Biochemist: The target is a T6SS immunity protein Tdi1 domain-containing protein from Marinobacter: MRFEEKYKLTDQPEPSEAAFAKFAKDSRWKELVAGVYDSGIFTLCDTSFDNSSLASWDWLIGKETILIGYLAWGDFIYISIEQREIFLVIVQEGGKVSLGDNLESVFDYNLAAERFYSKMMLPDKFKRIQAHLGALSYGQCFIHSPWPMLGNPERDENYRKGNFTEYVDLVGQSWPQLRS

The starting nanobody, numbered sequentially like the target: QVQLVESGGGVVQPGRSLRLSCAASGSTDLITIMGWYRQAPGKQRELVASIGSSGRNTNYADSVKGRFTISRDNSKNTMYLQMNSLKPEDTAVYYCYAKQAVLERGSLPGTEDYWGQGTQVTVSS

Folding the sequences together gives this model.
């Protein structure tokens, strides 16, 4: 199942831009719009999105990366240029998992796969949080305060909307201080 | 919890064709890469071909380019290797390989590797 068959665009940045303009050599990728999908369950980034916030993650992801998008929870998907591989970072766990080595696998299969949807997107939790906080805008994610990585239990009432870039930069800086 | 079962090996004459199959069973969601490796007697296991989850992104060893074609049918959880113009140098045990994304919250995410038991391909005149 293609990404755009499962997820629906609900908001987009100004100006509107194709998400993969740097890579777009065929019509499918030129038509995939950067923006907020399903009220923020997933946000697809464009080339103008500030990638400098990922520098704090160099210890995990390296330096030559391209941000593709992120989940409601701030977990993000990037291309490693050196490894020629696509990864998901789970930010509150400080780890990554490979999603394969090409965009077709990610957008024609992986992001719409049932286990990815149920285990990573967390649609039931998303619906609960969105009911209280509203839909996410471009550049926003849901942030649990205090951070679970510091030993705090997760509670729905502890979520707020926040800036994705600022959040992931702070979390990326914090992991080297915490790891043993 | 992925099991890989190869089939389609056998003995053939040079210049003939074989088609290998690898059926994946169990918890087969998010198998991000599948591939074929082979090991000839006295040699190290080498990559023959690999294919991504979309079924379109393929990679081949130089020694098999133009002769072998990898394909993947996600509806059957099965991967294929079409081997044409077989040479004695292609004689080996062929192993199915799969890489799966392990997506868990509350534990470190990771990748699991799975291997089949192997199927013998013998090309002899």
């Amino acid at each position: 199942m293609r990404f755009e068959e499962k997820y629906k665009l609900t908001d987009q940045p100004e100006p509107s831009e194709a998400a993969f303009a740097k890579f777009a050599k065929d019509s499918r990728w030129k038509e995939l719009v950067a923006g907020v999908y399903d009220s923020g369950i997933f946000t697809l980034c464009d080339t103008s999105f500030d990638n400098s916030s990922l520098a704090s993650w160099d210890w995990l992801i390296g330096k030559e990366t391209i941000l593709i998008g992120y989940l409601a929870w701030g977990d993000f998907i990037y291309i490693s240029i050196e490894q020629r591989e696509i990864f998901l970072v789970i930010v509150q766990e400080g780890g990554k998992v490979s999603l394969g080595d090409n965009l077709e696998s990610v957008f024609d299969y992986n992001l719409a796969a049932e286990r990815f949807y149920s285990k990573m997107m967390l649609p039931d939790k998303f619906k609960r949080i969105q009911a209280h906080l509203g839909a996410l805008s471009y550049g926003q994610c849901f942030i649990h305060s205090p951070w679970p990585m510091l030993g705090n239990p997760e509670r729905d009432e502890n979520y707020r909307k926040g800036n994705f870039t600022e959040y992931v930069d702070l979390v990326g800086q914090s992991w080297p201080q915490l790891r043993s | 919890q992925v099991q890989l079962v190869e089939s389609g090996g056998g003995v053939v004459q040079p210049g003939r064709s074989l088609r290998l199959s690898c059926a994946a069973s169990g918890s087969t969601d998010l198998i991000t890469i599948m591939g074929w490796y082979r090991q000839a007697p006295g040699k190290q296991r080498e990559l023959v071909a690999s294919i991504g989850s979309s079924g379109r992104n393929t990679n081949y060893a130089d020694s098999v380019k133009g002769r072998f074609t990898i394909s993947r049918d996600n509806s059957k959880n099965t991967m294929y290797l079409q081997m044409n113009s077989l040479k004695p140098e292609d004689t080996a045990v062929y192993y199915c390989y799969a890489k799966q994304a392990v997506l868990e919250r509350g534990s470190l995410p990771g990748t699991e590797d799975y291997w089949g038991q192997g199927t013998q391909v013998t090309v002899s005149s």

Structural biologist: All structures here are computed, and binding effects are predicted from them rather than measured.

Biochemist: Does binding survive D29Y+L103I+R105D intact?

Structural biologist: No, it is predicted to weaken sharply. Initially, binder D29 in CDR1 hydrogen-bonds to the backbone of target R115. In CDR3, L103 rests on target V97, F116 and M120, and R105 forms a salt bridge with target D75. The variant has no reliable pose. An acid facing D75 could be repelled, but any of the mutations may be responsible.

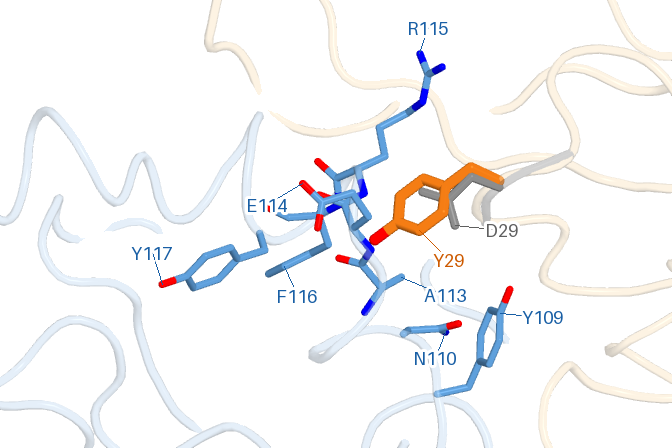
D29Y overlaid on the earlier pose near target R115 and F116, with the old side chain gray, the new one orange and target residues blue. These views use one predicted model apiece and draw its polar contacts as dashes; a bond that most other predictions lack is treated as absent in the text.

Biochemist: Predict the outcome of S53W+L103M+R105E on complex formation.

Structural biologist: It is predicted to be strongly disfavoured, and the binder cannot be placed with confidence. In CDR2, tryptophan replaces a small serine that hydrogen-bonds to target S105 and N110. Binder L103 also changes shape and R105 again reverses charge, so the causes are entangled.

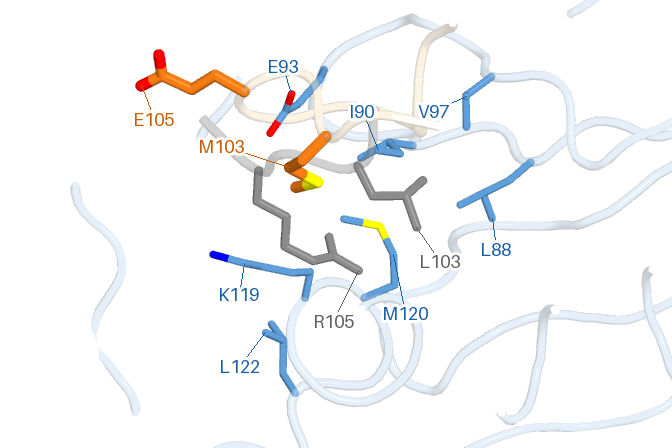
L103M+R105E overlaid on the earlier pose near target V97, K119 and M120.

Biochemist: Sort T32N+V102P+E104P into one of three bins: stronger binder, weaker binder or no change.

Structural biologist: Stronger binder, by prediction, so this becomes the working design. In CDR1, T32 lay against target L99, whereas N32 hydrogen-bonds to the backbone of target S98 and G100, a job that suits an amide. In CDR3, position 102 still only grazes target V97, while P104 settles against target I90 and V97, making closer contact than the glutamate did. The pose shifts too, and binder D29 swaps its backbone hydrogen bond to target R115 for a salt bridge. No single mutation can take the credit.

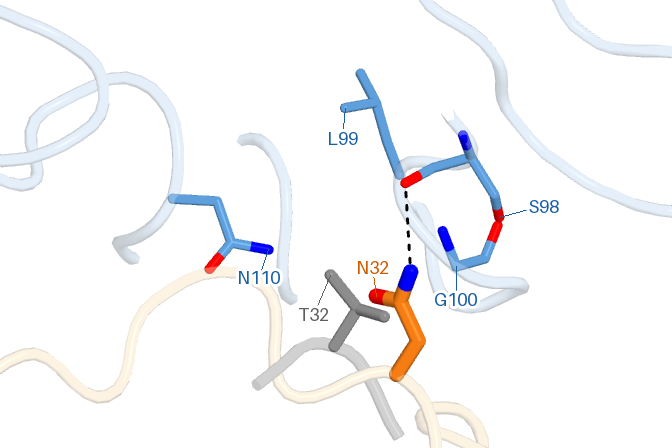
T32N beside target S98, L99 and G100.

Biochemist: How does L30F look for binding?

Structural biologist: Promising: predicted binding improves, and the mutation is kept. This CDR1 leucine touches target L99 and N110 and makes a backbone hydrogen bond to N110. Phenylalanine retains all that and also reaches target F116, so the larger ring probably fills this hydrophobic patch better. Binder N32 also gains contact with target L99, and P102 with target V97.

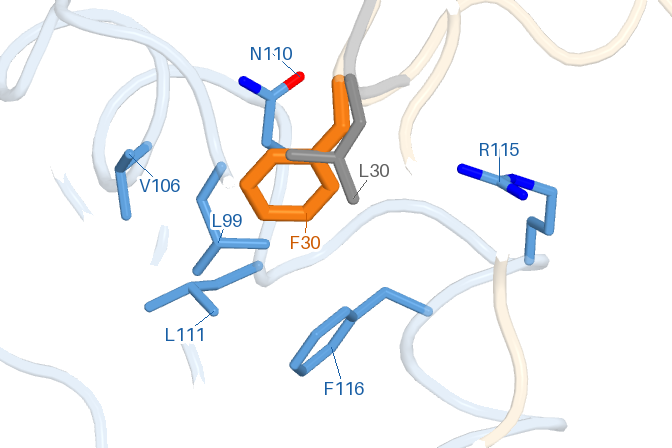
L30F among target L99, N110 and F116.

Biochemist: Does binding survive D29E+L103V+L108T intact?

Structural biologist: No, the prediction is far weaker, with no dependable pose. In the working design, D29 pairs with target R115, L103 lies against target R115, F116, K119 and M120, and L108 in CDR3 has no lasting contact. A longer acid might misalign the salt bridge, or valine might fall short of that surface.

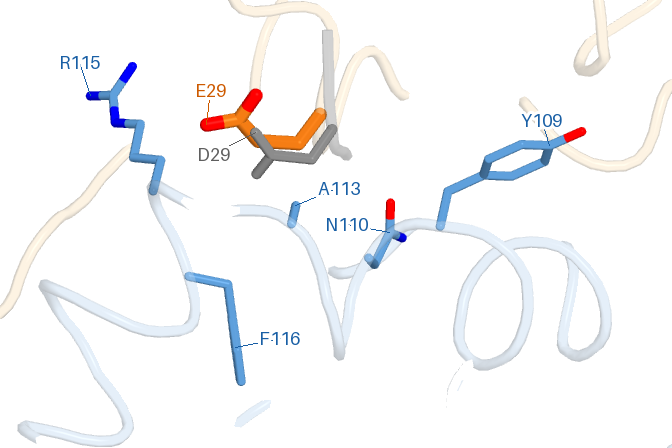
D29E near target N110, A113 and R115.

Biochemist: What is the outcome of N32T for complex formation?

Structural biologist: It is predicted to be essentially unaffected, so N32 stays. Threonine loses the hydrogen bonds to the backbone of target S98 and G100 but still touches L99 and G100. Those bonds seem dispensable here, perhaps because they only replace bonds to water.

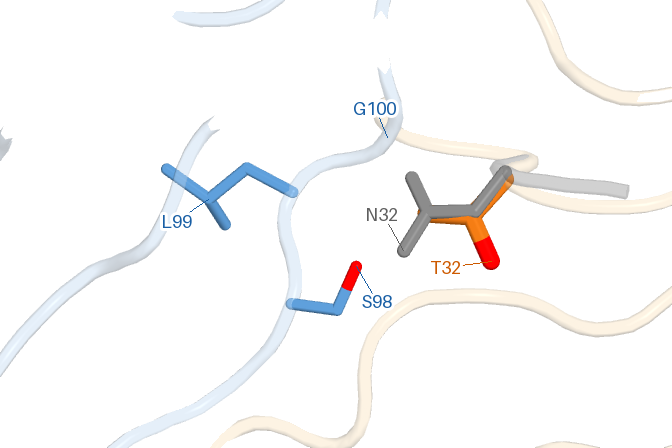
N32T against target S98, L99 and G100.

Biochemist: Which bin takes D29L+S53T?

Structural biologist: Weaker binder, by a large predicted margin, and the placement is uncertain. Leucine cannot keep D29's salt bridge with target R115. Binder S53 now hydrogen-bonds to target D101 and N102, where an extra methyl group might crowd the fit. Either could matter.

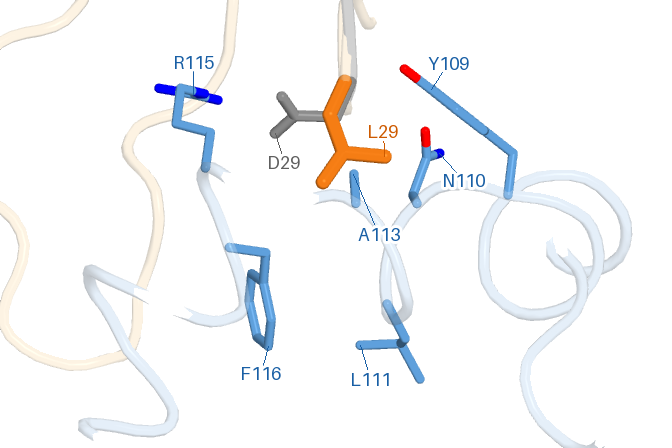
D29L overlaid on the earlier pose near target N110, A113 and R115.

Biochemist: How does P104E look?

Structural biologist: Unremarkable, with predicted binding about unchanged, so it is not adopted. The proline, by now resting on target M120, gives way to a glutamate that forms a salt bridge with target K119. Binder R105 also regains its salt bridge with target D75 and its hydrogen bonds to the K119 and M120 backbone. The cost of shedding water from these charges may offset the gains.

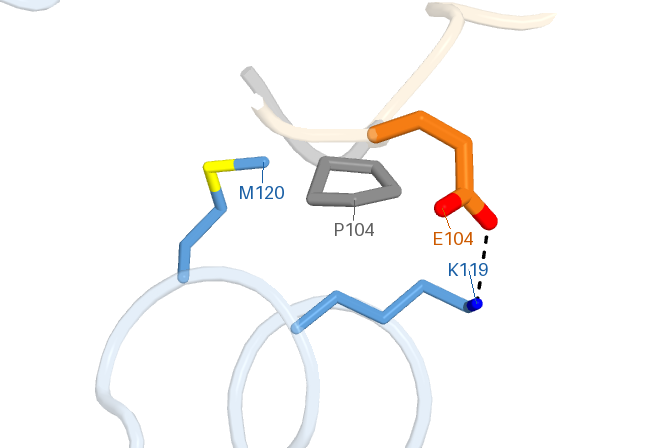
P104E beside target K119 and M120.

Biochemist: Does binding come through S27N+S107A+L108F intact?

Structural biologist: No, it is expected to weaken greatly, and no credible pose emerges. Binder S27 in CDR1 touches target R115, while S107 and L108 in CDR3 have no persistent partners. Extra bulk at 27 or 108 might interfere, but the contacts don't settle it.

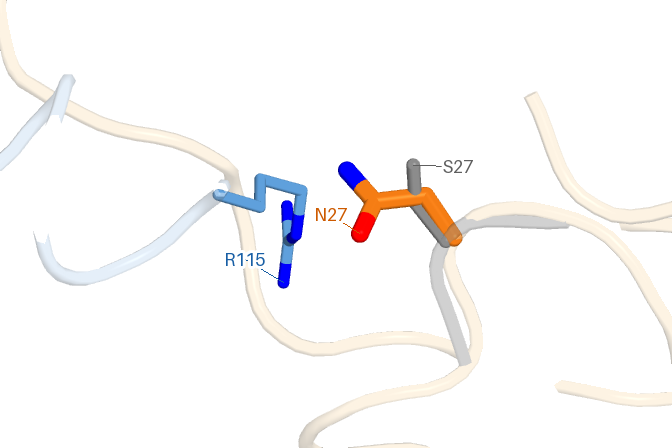
S27N overlaid on the earlier pose near target R115.

Biochemist: Predict how R105W affects complex formation.

Structural biologist: It is predicted to be heavily disfavoured, with no trustworthy pose. Binder R105 holds no steady contact in the working design, so lost contacts don't explain this. It does reach target D75 in related models, and every replacement so far removes its positive charge, which suggests that the charge matters.

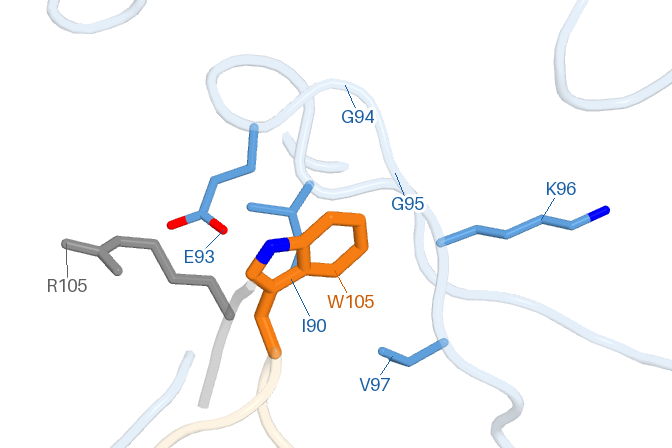
R105W near target I90, E93 and V97.

Biochemist: Stronger, weaker or no change for F30Q+N32T+P104G?

Structural biologist: A much weaker binder in the prediction, without a settled pose. Glutamine puts a polar group where F30 meets target L99 and F116, and glycine removes P104's contact with target M120 and may loosen CDR3. N32T is tolerated alone, so suspicion falls on the other two.

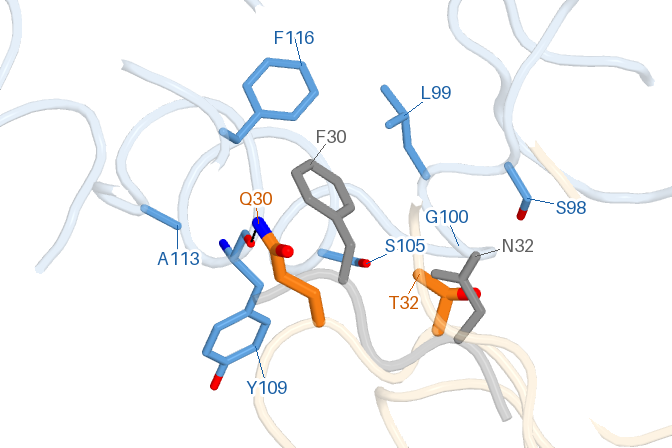
F30Q+N32T near target L99, G100 and F116.

Biochemist: How does N32I+N57T look for binding?

Structural biologist: Poor; predicted binding deteriorates severely and the pose is unresolved. Isoleucine cannot make N32's hydrogen bonds to target S98 and G100, but threonine manages without them, so bulk is a likelier problem. Binder N57 in CDR2 only brushes target D101, though its replacement could also contribute.

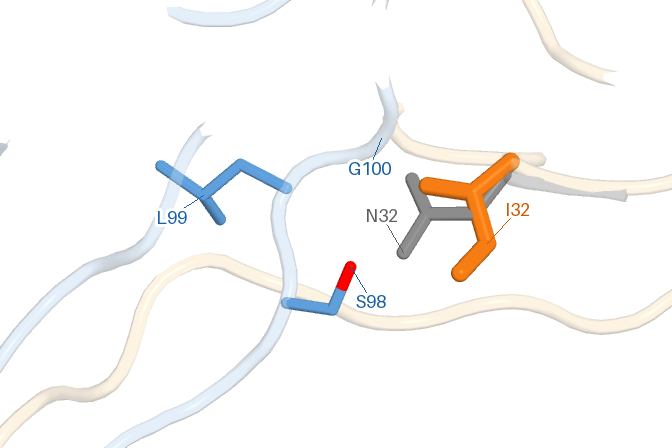
N32I overlaid on the earlier pose near target S98, L99 and G100.

Biochemist: Does binding survive S107A by itself?

Structural biologist: Yes, it is predicted to remain intact but no better, so the working design stands. Neither side chain holds a steady contact, although binder R56 moves near the like-charged target R84. The earlier loss with S27N+S107A+L108F therefore probably involves the other mutations.

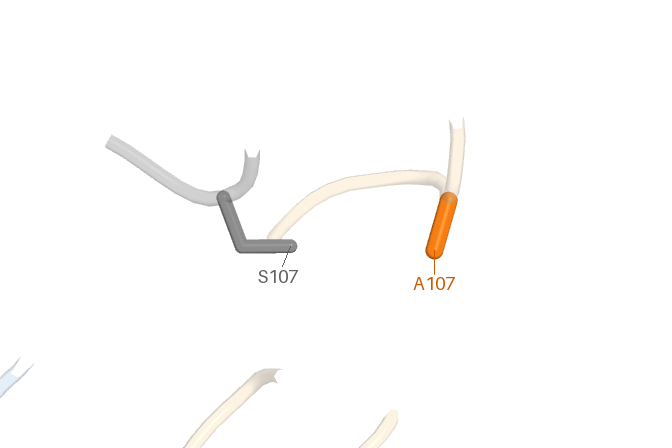
S107A with the old binder overlaid on the new pose, and no target residue close enough to draw.

Biochemist: Predict complex formation with F30V+N32T+P102V.

Structural biologist: The models strongly disfavour it and give no reliable placement. Valine at 30 is hydrophobic but probably too short to span target L99 and F116. The binder also loses the proline lying against target V97, so position 30 cannot be singled out.

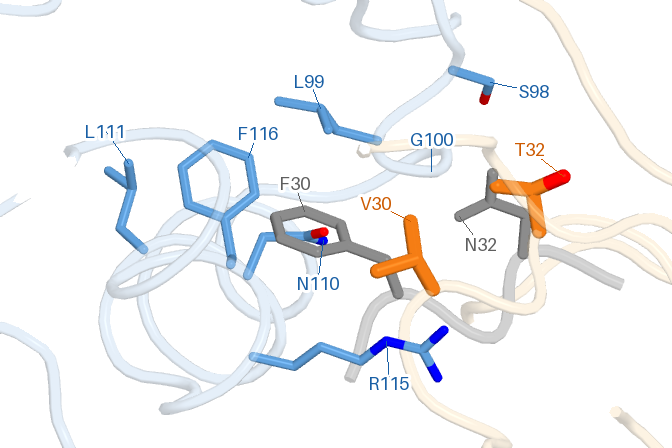
F30V+N32T near target L99, G100 and F116.

Biochemist: Which bin does F30N fall into?

Structural biologist: Weaker binder, with a large predicted loss and no convincing pose. This isolates position 30: a small polar amide replaces the ring against target L99, N110 and F116. Taken with the leucine, glutamine and valine variants, it suggests that this patch needs a large hydrophobic side chain.

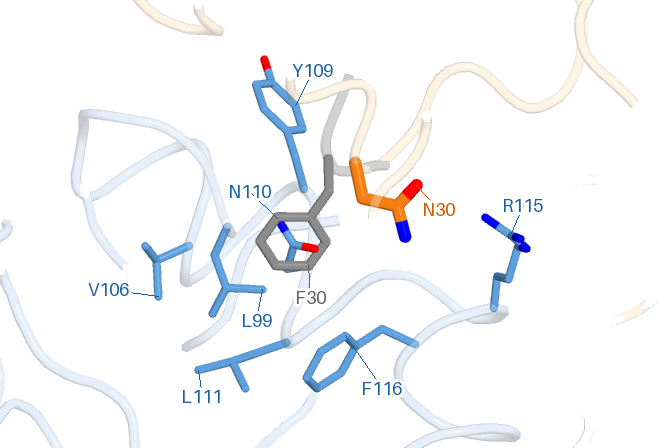
F30N among target L99, N110 and F116.

Biochemist: What is the outlook for T28I+P102V?

Structural biologist: Poor; modelled binding drops steeply and the binder's position is uncertain. T28 in CDR1 only skims target Y109, and P102 rests on target V97. Proline may hold CDR3 in shape, but the starting design has a pose with valine there, and the loss of T28's hydroxyl could matter as much.

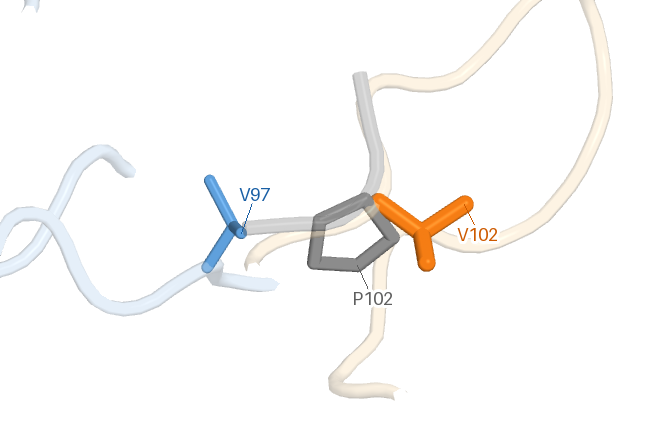
P102V beside target V97.

Biochemist: Does binding survive G52T+P104E intact?

Structural biologist: Yes, and it is predicted to improve, so both mutations are kept. In CDR2, G52 hardly reaches target D101, whereas threonine sits against it and supplies a hydrogen bond. E104 again trades contact with target M120 for a salt bridge with K119, and binder R105 pairs with target D75. Binder S53 loses some hydrogen bonds to target D101 and N102, while R56 gains one to the D101 backbone and approaches target R84. Since P104E alone is neutral, G52T probably drives the gain, by itself or in combination.

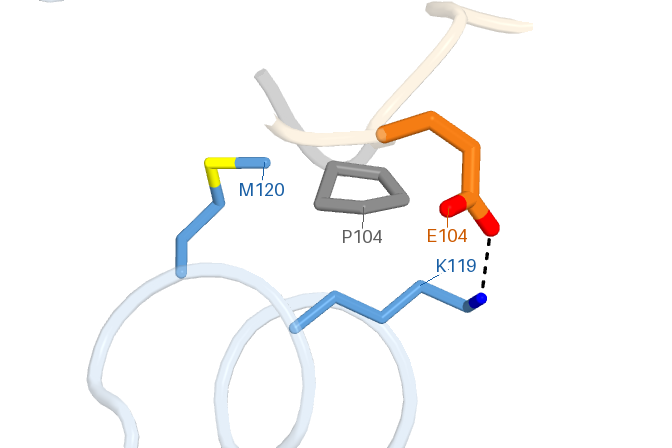
P104E next to target K119 and M120.

Biochemist: Which design comes out best overall?

Structural biologist: This last one, with a confidently modelled interface and far better predicted binding than the start. It carries L30F+T32N+G52T+V102P, with position 104 back to glutamate: QVQLVESGGGVVQPGRSLRLSCAASGSTDFINIMGWYRQAPGKQRELVASITSSGRNTNYADSVKGRFTISRDNSKNTMYLQMNSLKPEDTAVYYCYAKQAPLERGSLPGTEDYWGQGTQVTVSS

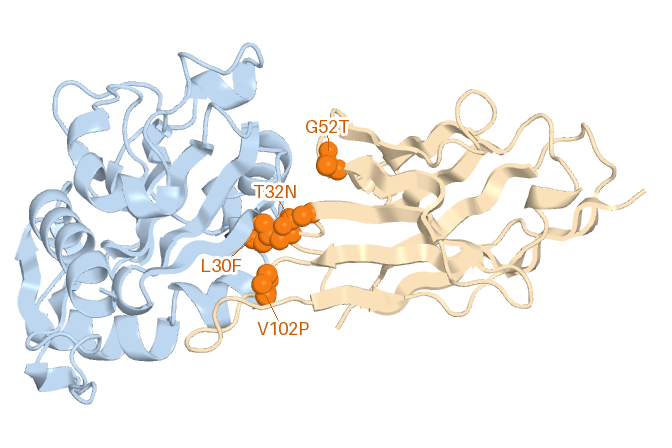
The final complex, with the target pale blue, the binder pale orange and side chains that differ from the start as orange spheres.

Biochemist: What does this target want from a binder?

Structural biologist: The predictions favor a large hydrophobic residue at binder position 30, with phenylalanine the best tried, against target L99 and F116. Nearby, L103 covers target F116 and M120 and P102 meets V97, though neither is tested alone. Around that core they favor complementary charges: binder D29 with target R115, and R105 with target D75. A small hydrogen-bond donor at 52 appears to suit target D101. There is latitude for asparagine or threonine at 32, proline or glutamate at 104, and serine or alanine at 107.

They argue against small or polar residues at 30 and against replacing R105. Changes to binder D29, S53, P102, L103 and L108 also warrant caution, although that evidence comes only from combined mutations.